A protein surface with acids and bases side by side poses an awkward problem: a charge placed to attract one residue may repel its neighbour, and nonpolar groups between them still need covering. The site on large ribosomal subunit protein uL29, from the Parcubacteria group, was such a surface, largely helical, and the binder was an antibody Fv. All structures and binding effects described here were computed, not measured.

Target sequence: MKMKELKEKSDAELGRLLAELQSQLQDHRFAAVGRRLTRVRELRTIRKDIARILYVRHERTLSGNGETAVR

Starting Fv: VH: EVQLVESGGGLVQPGGSLRLSCAASGFTISGKTMHWVRQAPGKGLEWVASIYTGDGDTSYADSVKGRFTISADTSKNTAYLQMNSLRAEDTAVYYCARGTYFYFGYWGQGTLVTVSS VL: DIQMTQSPSSLSASVGDRVTITCRASQSSDFSFAWYQQKPGKAPKLLIYSADLLQSGVPSRFSGSRSGTDFTLTISSLQPEDFATYYCQQHKNNRYTFGQGTKVEIK

In silico complex, binder last:
């Protein structure tokens, strides 16, 4: 998933997506030998996107983009 | 292996009701977004409804809002579509789908709903 | 909701041809955009997500691109198994919209 796409999403949407990706990691099993590389790449992509979401949310907290109520 | 199996389709009269089921296997629907997408005979795809099973949040297409209710039972690993006040224009193959990001990554085989006098 | 105008509605092509299908969003800078393939009597299959990222298991002859509100699916060398109907899809604000579909037929 691209950073440009993630940066356009609301904090609520990113939080939901993060929870969904974490749920997908729990469901995954490593594949039979013949497809191992493809499934490793899928898991690596999910982990990378989780890190990207966490980065965007953290950046918004530091800049105040994530604040909704106070101030 | 991810699988989605729809059931509950059939013939129903206008104004009637029908409940569709989507049994999932190979993953847990807990913490996922589940969807219904329909396709009228010879026509294109139309998104119908979505539910995020983490908090029960739902979204509906305007064409079905107030008549259809999406729900999920995580203990049965099954999503549902309750369809009320059915109309002829609701005639379609109804697909269940699991969300992948903001997309429909996995689809069932579909179940046909026919609304006809 | 964003309206998706897909063109052409149908096309005829030969095996080996380069095929291009276009979807135009009525408005949006949102990159949440996908392409699906559907064969008769089958469920749709996700091909491209995030406008240009290839879904796992999809052949590399498929590619997606974006220019403003115009989204393009390209098949670099059409194969017999690629004769199908193709749909674009947009997501915004927890709602989903499909294009009208493009039927790719054998010439």
């Amino acid at each position: 998933m691209k950073m440009k796409e993630l940066k356009e999403k609301s904090d609520a949407e990113l939080g939901r997506l993060l929870a969904e990706l974490q749920s997908q990691l729990q469901d995954h099993r490593f594949a039979a030998v013949g497809r191992r590389l493809t499934r490793v790449r899928e898991l690596r992509t999910i982990r990378k996107d989780i890190a990207r979401i966490l980065y965007v949310r953290h950046e918004r907290t530091l800049s105040g983009n994530g604040e909704t109520a106070v101030r | 292996e991810v699988q989605l199996v729809e059931s509950g389709g059939g013939l129903v009269q206008p104004g009637g009701s029908l409940r569709l089921s989507c049994a999932a296997s190979g993953f847990t629907i807990s913490g996922k977004t589940m969807h219904w997408v329909r396709q009228a005979p010879g026509k294109g795809l139309e998104w119908v409804a979505s539910i995020y099973t983490g908090d029960g949040d739902t979204s509906y297409a305007d064409s079905v809002k107030g008549r259809f209710t999406i729900s999920a039972d995580t203990s049965k690993n099954t999503a549902y579509l309750q369809m009320n006040s059915l109309r002829a224009e609701d005639t379609a193959v109804y697909y269940c789908a699991r969300g992948t990001y903001f997309y429909f990554g996995y689809w069932g085989q579909g179940t046909l709903v026919t609304v006809s006098s | 909701d964003i309206q998706m105008t897909q063109s052409p509605s149908s096309l005829s092509a030969s095996v080996g041809d380069r095929v291009t299908i276009t979807c135009r969003a009525s408005q949006s800078s949102d990159f949440s955009f996908a392409w699906y393939q559907q064969k008769p009597g089958k469920a749709p299959k996700l091909l491209i997500y995030s406008a240009d990222l290839l879904q796992s298991g999809v052949p590399s002859r498929f590619s997606g691109s974006r220019s403003g509100t115009d989204f393009t699916l390209t098949i670099s060398s059409l194969q017999p198994e690629d004769f199908a109907t193709y749909y674009c899809q947009q997501h915004k604000n927890n709602r989903y919209t499909f294009g009208q579909g493009t039927k790719v037929e054998i010439k």

Antibody residues carry HC or LC for the heavy or light chain, each numbered sequentially, and unprefixed residues belong to the target. Each mutant was made from the best design so far, called the template. At the start, HC Tyr101 and HC Phe102 covered a nonpolar patch around Met1 and Leu17. Other HC loops followed the helix from Arg16 to Asp27, while the LC met the target's N-terminal stretch.

For HC p.Arg98Gln, predicted affinity fell sharply relative to the template. This arginine, at the base of CDR-H3, only grazed Gln24, so its target contacts did not explain the loss. It may have supported the loop's shape, but the mutant could not be placed reliably on the target.

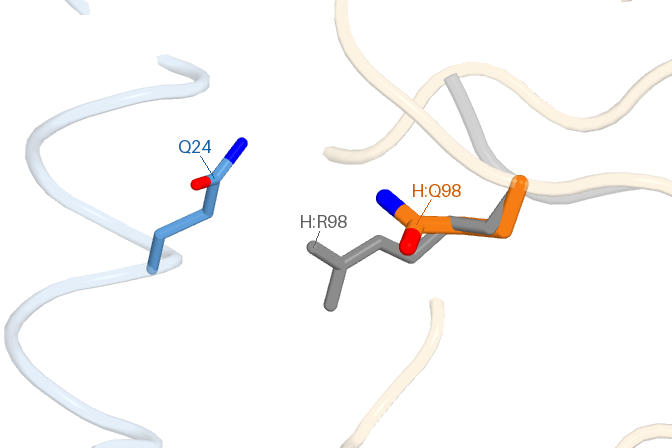
HC p.Arg98Gln is overlaid on the template's pose near Gln24, with the old side chain gray, the new one orange and the target blue. These views use one predicted model apiece and draw its polar contacts as dashes; the description keeps to bonds found in a majority of the models.

LC p.Leu53Lys was predicted to be about as tight as the template. In CDR-L2, leucine had rested against Met1 and Lys2, whereas lysine kept only the Lys2 contact. Elsewhere, HC Asp55 gained a salt bridge to Arg16. The substitution was not adopted on its own.

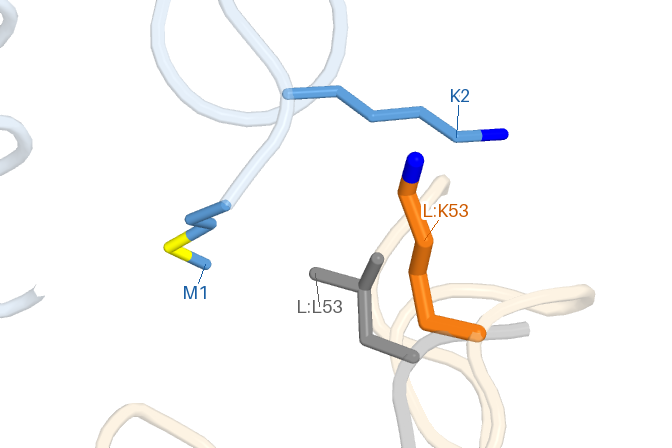
LC p.Leu53Lys is shown beside Met1 and Lys2.

Against the template, HC p.Tyr52Phe + LC p.Phe31Tyr + LC p.Leu53Lys won on predicted affinity. Without its hydroxyl, the CDR-H2 ring at HC 52 still lay against Arg16 and Glu20 and also reached Ala19, a suitably nonpolar partner. LC Tyr31, in CDR-L1, stayed on Lys4 and Glu5 but lost a backbone hydrogen bond to Glu8, and LC Lys53 again touched only Lys2. In CDR-L3, LC His91 and LC Asn94 gained backbone hydrogen bonds to Lys9 and Glu13, respectively. No single substitution could be credited, and all three entered the template.

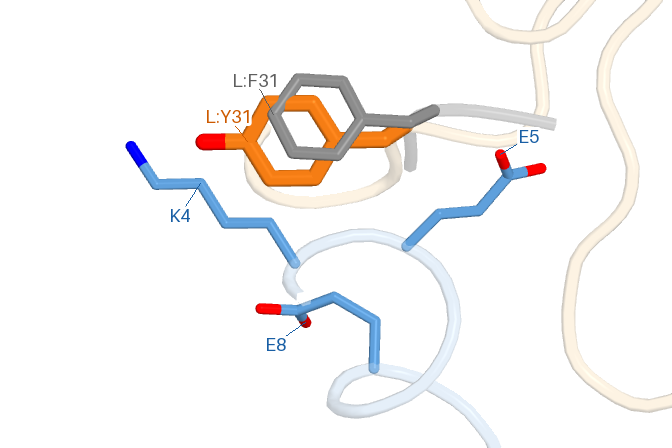
LC p.Phe31Tyr is shown with Lys4, Glu5 and Glu8.

With HC p.Thr28Ser + HC p.Asp57Gly + HC p.Phe102Leu, the Fv was expected to bind less strongly. HC 28 remained at the fringe of Asp27, but glycine at HC 57 gave up a salt bridge to Arg16, and leucine at HC 102 kept Lys9 and Leu17 while losing Met1. LC His91 also lost its hydrogen bonding to Lys9. Any of these losses could have mattered, and the template stood.

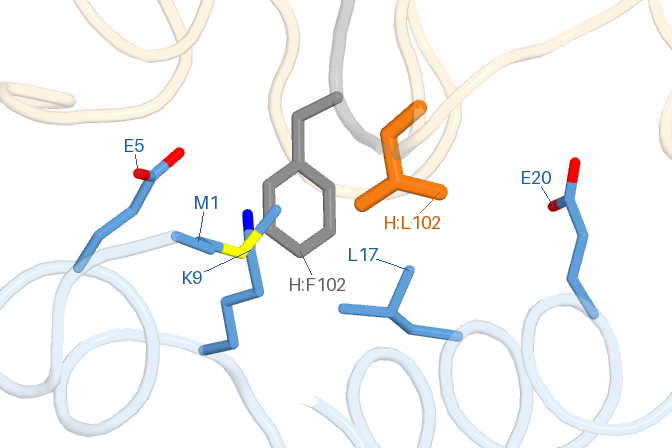
HC p.Phe102Leu is shown among Met1, Glu5, Lys9, Leu17 and Glu20.

For HC p.Lys32Gln + LC p.Ser50Tyr + LC p.His91Gln, the computed verdict was detrimental. In CDR-H1, HC 32 exchanged its Asp27 salt bridge and Ser23 hydrogen bond for hydrogen bonds to Gln24 and the Glu20 backbone. LC 91 switched from Lys9 to Glu13. LC Tyr50 leaned on Met1 instead of bonding to Glu5, which also lost its hydrogen bonds from HC Tyr103 and LC Ser32. The new contacts apparently did not repay the disrupted polar network, and the mutant was dropped.

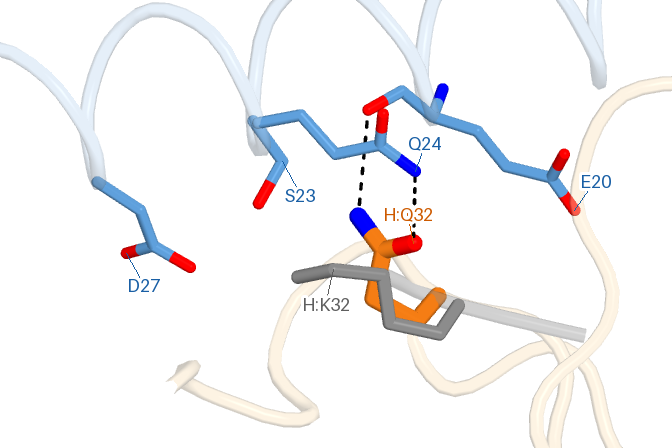
HC p.Lys32Gln is shown with Glu20, Ser23, Gln24 and Asp27.

For HC p.Asp55Leu + HC p.Tyr101Trp + LC p.Ser29Ala, modelled affinity fell below the template's. Tryptophan preserved the hydrogen bond to Asp49 and the contacts with Met1 and Leu17, but no longer nestled against Leu21 or Asp49. HC 55 had no lasting target contact in either form, and LC 29 lost only a glancing one with Glu8. A poorer fit of the larger ring was plausible, though it was not tested alone.

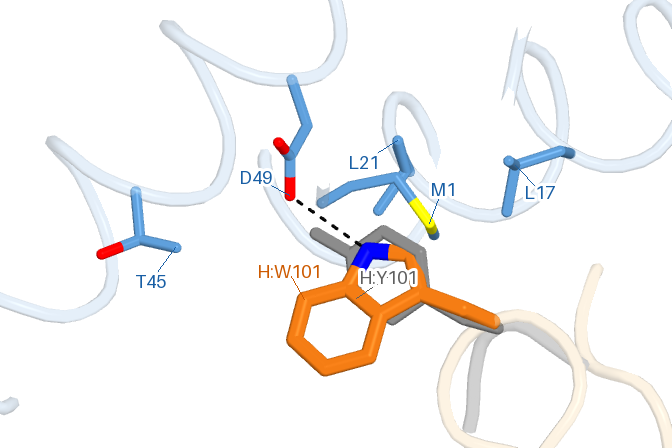
HC p.Tyr101Trp is shown with Met1, Leu17, Leu21, Thr45 and Asp49.

LC p.Ser50Ala was flagged by the prediction as probably looser than the template. Removing the hydroxyl removed a hydrogen bond to Glu5 and left only faint contact with Lys2 and Glu5. Nothing else changed at the interface, which suggested that this small donor to the carboxylate was worth keeping.

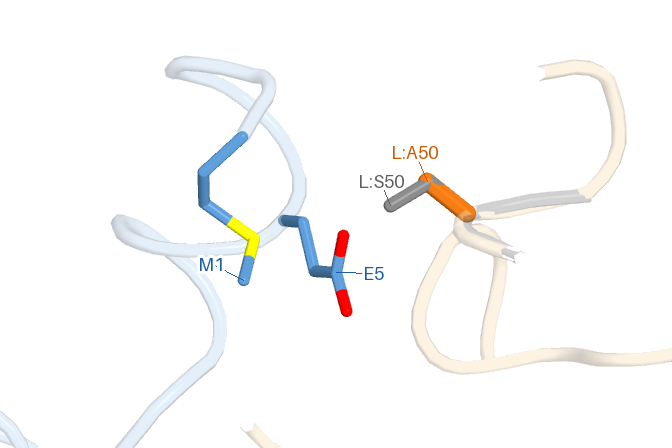
LC p.Ser50Ala is shown near Met1 and Glu5.

Against the template, HC p.Thr28Ser + HC p.Phe102Ile + LC p.Asp52Phe lost heavily on predicted affinity. The substitutions replaced the ring lying on Met1, Lys9 and Leu17 with a branched side chain, removed the LC acid paired with Lys2, and trimmed a marginal neighbour of Asp27. No dependable model of the complex emerged, so the new contacts were unknown and the blame could not be divided.

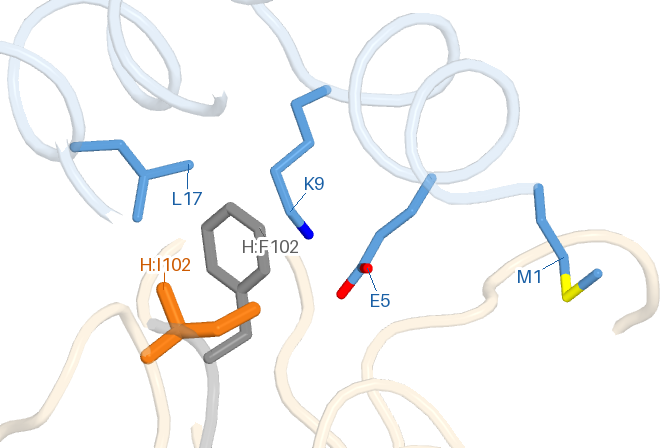
HC p.Phe102Ile is shown with Met1, Glu5, Lys9 and Leu17.

Given HC p.Phe102Leu alone, the Fv was predicted to bind less strongly. Leucine again held Lys9 and Leu17 but missed Met1. Next door, HC Tyr101 lost both its own Met1 contact and its hydrogen bond to Asp49. Hydrophobicity thus seemed insufficient: the broad, flat phenyl ring probably spanned the patch and helped seat its neighbour. Phenylalanine stayed.

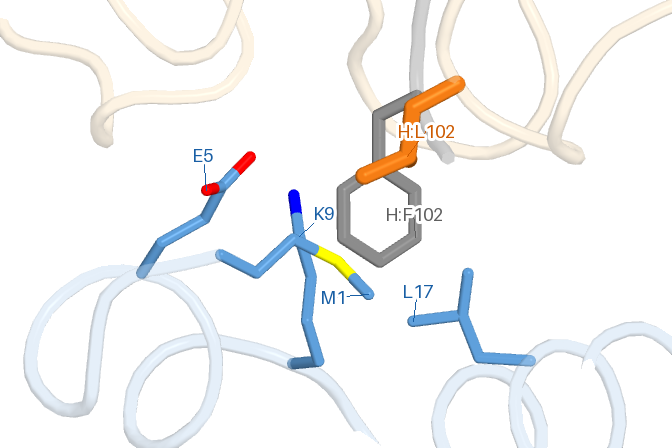
HC p.Phe102Leu is shown with Met1, Glu5, Lys9 and Leu17.

HC p.Phe52Tyr + HC p.Tyr101Asp + LC p.Tyr31Phe was computed to be severely detrimental. Two substitutions restored starting residues, while the third removed the ring covering Met1, Leu17 and Leu21 and put an acid where tyrosine had bonded to Asp49. Lost nonpolar cover and charge repulsion were reasonable suspects, but the mutant gave no trustworthy structure in which to check them.

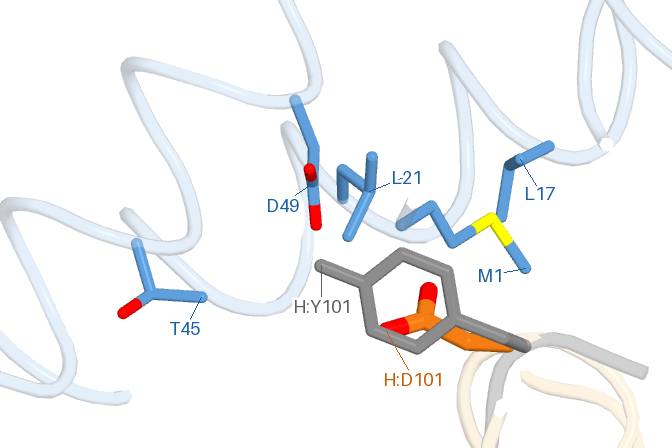
HC p.Tyr101Asp is shown with Met1, Leu17, Leu21, Thr45 and Asp49.

For HC p.Thr28Val + HC p.Lys32Thr + HC p.Thr33Leu, predicted affinity dropped steeply. In the template, HC Thr28 only skimmed Asp27, but HC Lys32 bonded to Ser23 and Asp27, and HC Thr33 to Glu20. Threonine lacks lysine's reach and charge, and leucine has no hydroxyl, so CDR-H1 may have lost its polar match to the helix. The mutant's binding geometry remained uncertain, and the template was retained.

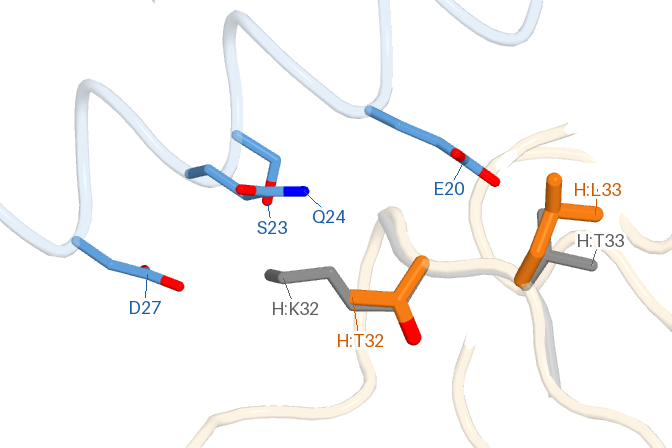
HC p.Lys32Thr + HC p.Thr33Leu is overlaid on the template's pose beside Glu20, Ser23, Gln24 and Asp27.

LC p.Asp30Ser came out of the modelling as probably tighter than the template. The CDR-L1 aspartate had formed a salt bridge with Lys9, but in the starting design it also lay close to the like-charged Glu8. Serine gave up the bridge and hydrogen-bonded to Glu8, and LC Tyr31 regained its backbone bond to that residue. A neutral side chain apparently suited these adjoining opposite charges better, and it was carried forward.

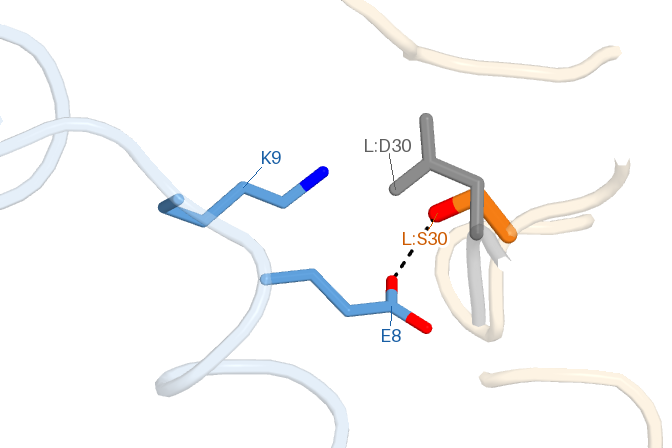
LC p.Asp30Ser is shown beside Glu8 and Lys9.

Against this template, HC p.Gly31Asn tied on predicted affinity. Like glycine, asparagine at this CDR-H1 position merely brushed Ala19, Glu20 and Ser23. Its amide found no firm partner, and the contact shifts elsewhere brought no net benefit, so glycine remained.

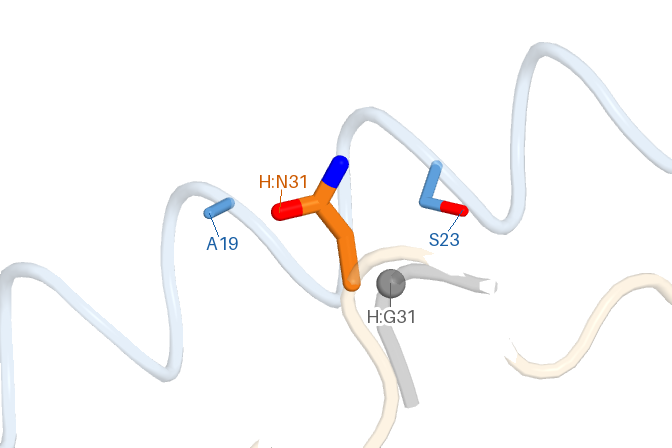
HC p.Gly31Asn is shown near Ala19 and Ser23.

With HC p.Gly26Gln, the Fv was expected to bind about as strongly as before. Neither residue engaged the target consistently from this end of CDR-H1. HC Lys32 lost its hydrogen bond to Ser23 at no evident cost, and the template was unchanged.

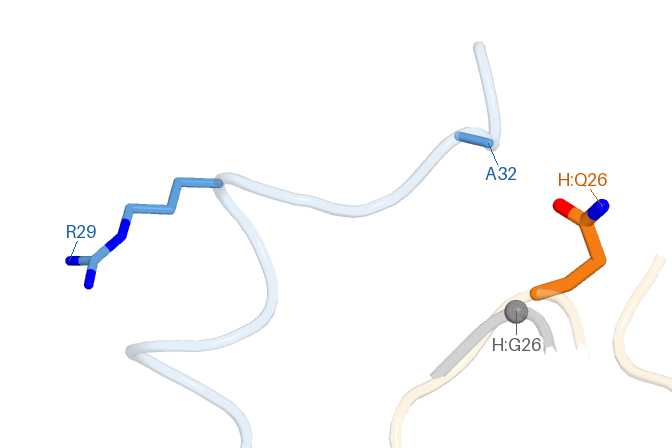
HC p.Gly26Gln is shown with Arg29 and Ala32.

For HC p.Asp57Phe, the computed verdict was beneficial. This CDR-H2 position traded its salt bridge with Arg16 for packing against both Arg16 and Arg71. An aromatic ring can lie along arginine's aliphatic stem or flat charged head, which may have been worth more here than an ion pair competing with water. LC Asn94 also settled against Glu13, while LC Ser30 lost its hydrogen bond to Glu8. The substitution was kept.

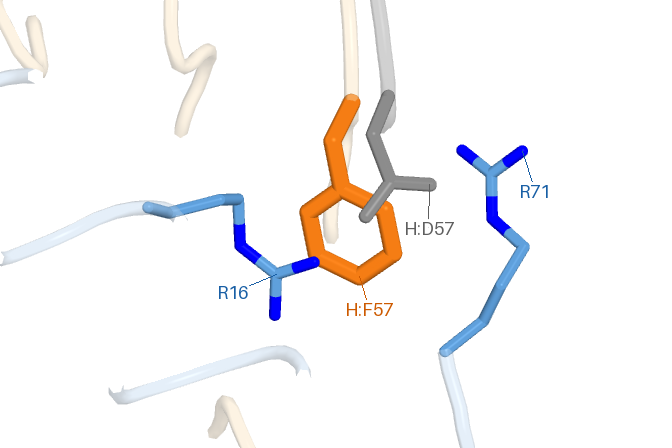
HC p.Asp57Phe is shown with Arg16 and Arg71.

That mutant was the best design overall, carrying HC p.Tyr52Phe + HC p.Asp57Phe + LC p.Asp30Ser + LC p.Phe31Tyr + LC p.Leu53Lys. It was predicted to bind far better than the starting Fv, with a confidently modelled interface.

Final Fv: VH: EVQLVESGGGLVQPGGSLRLSCAASGFTISGKTMHWVRQAPGKGLEWVASIFTGDGFTSYADSVKGRFTISADTSKNTAYLQMNSLRAEDTAVYYCARGTYFYFGYWGQGTLVTVSS VL: DIQMTQSPSSLSASVGDRVTITCRASQSSSYSFAWYQQKPGKAPKLLIYSADKLQSGVPSRFSGSRSGTDFTLTISSLQPEDFATYYCQQHKNNRYTFGQGTKVEIK

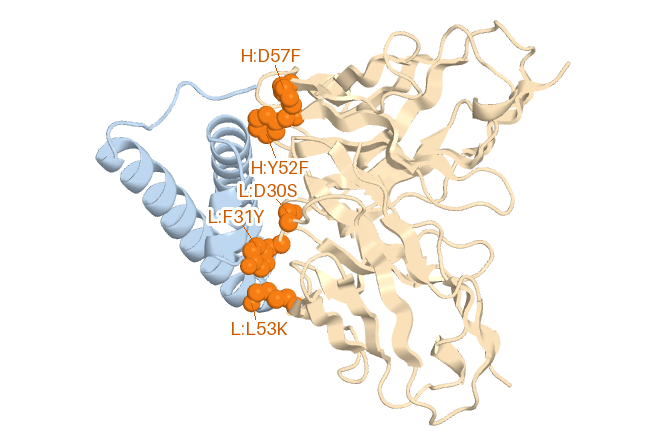
The final complex is shown with the target pale blue, the Fv pale orange and the side chains that differ from the start as orange spheres.

Taken together, the predictions favored an aromatic core, with HC Tyr101 and HC Phe102 covering Met1 and Leu17 and the tyrosine also reaching Leu21 and Asp49. Around it, they favored keeping well-matched polar partners: HC Lys32 for Asp27, HC Thr33 for Glu20, LC Asp52 for Lys2, LC His91 for Lys9, and the hydroxyls of LC Ser50, LC Ser32 and HC Tyr103 for Glu5. Of these polar residues, only LC Ser50 was tested alone. Near Arg16 they preferred phenylalanine, at HC 57 and less certainly at HC 52, and beside Glu8 and Lys9 a small neutral residue at LC 30 over an acid. They argued against reshaping the core rings, stripping donors from Glu5 or disturbing HC Arg98, and against assuming that a salt bridge was the best use of every position facing a charge.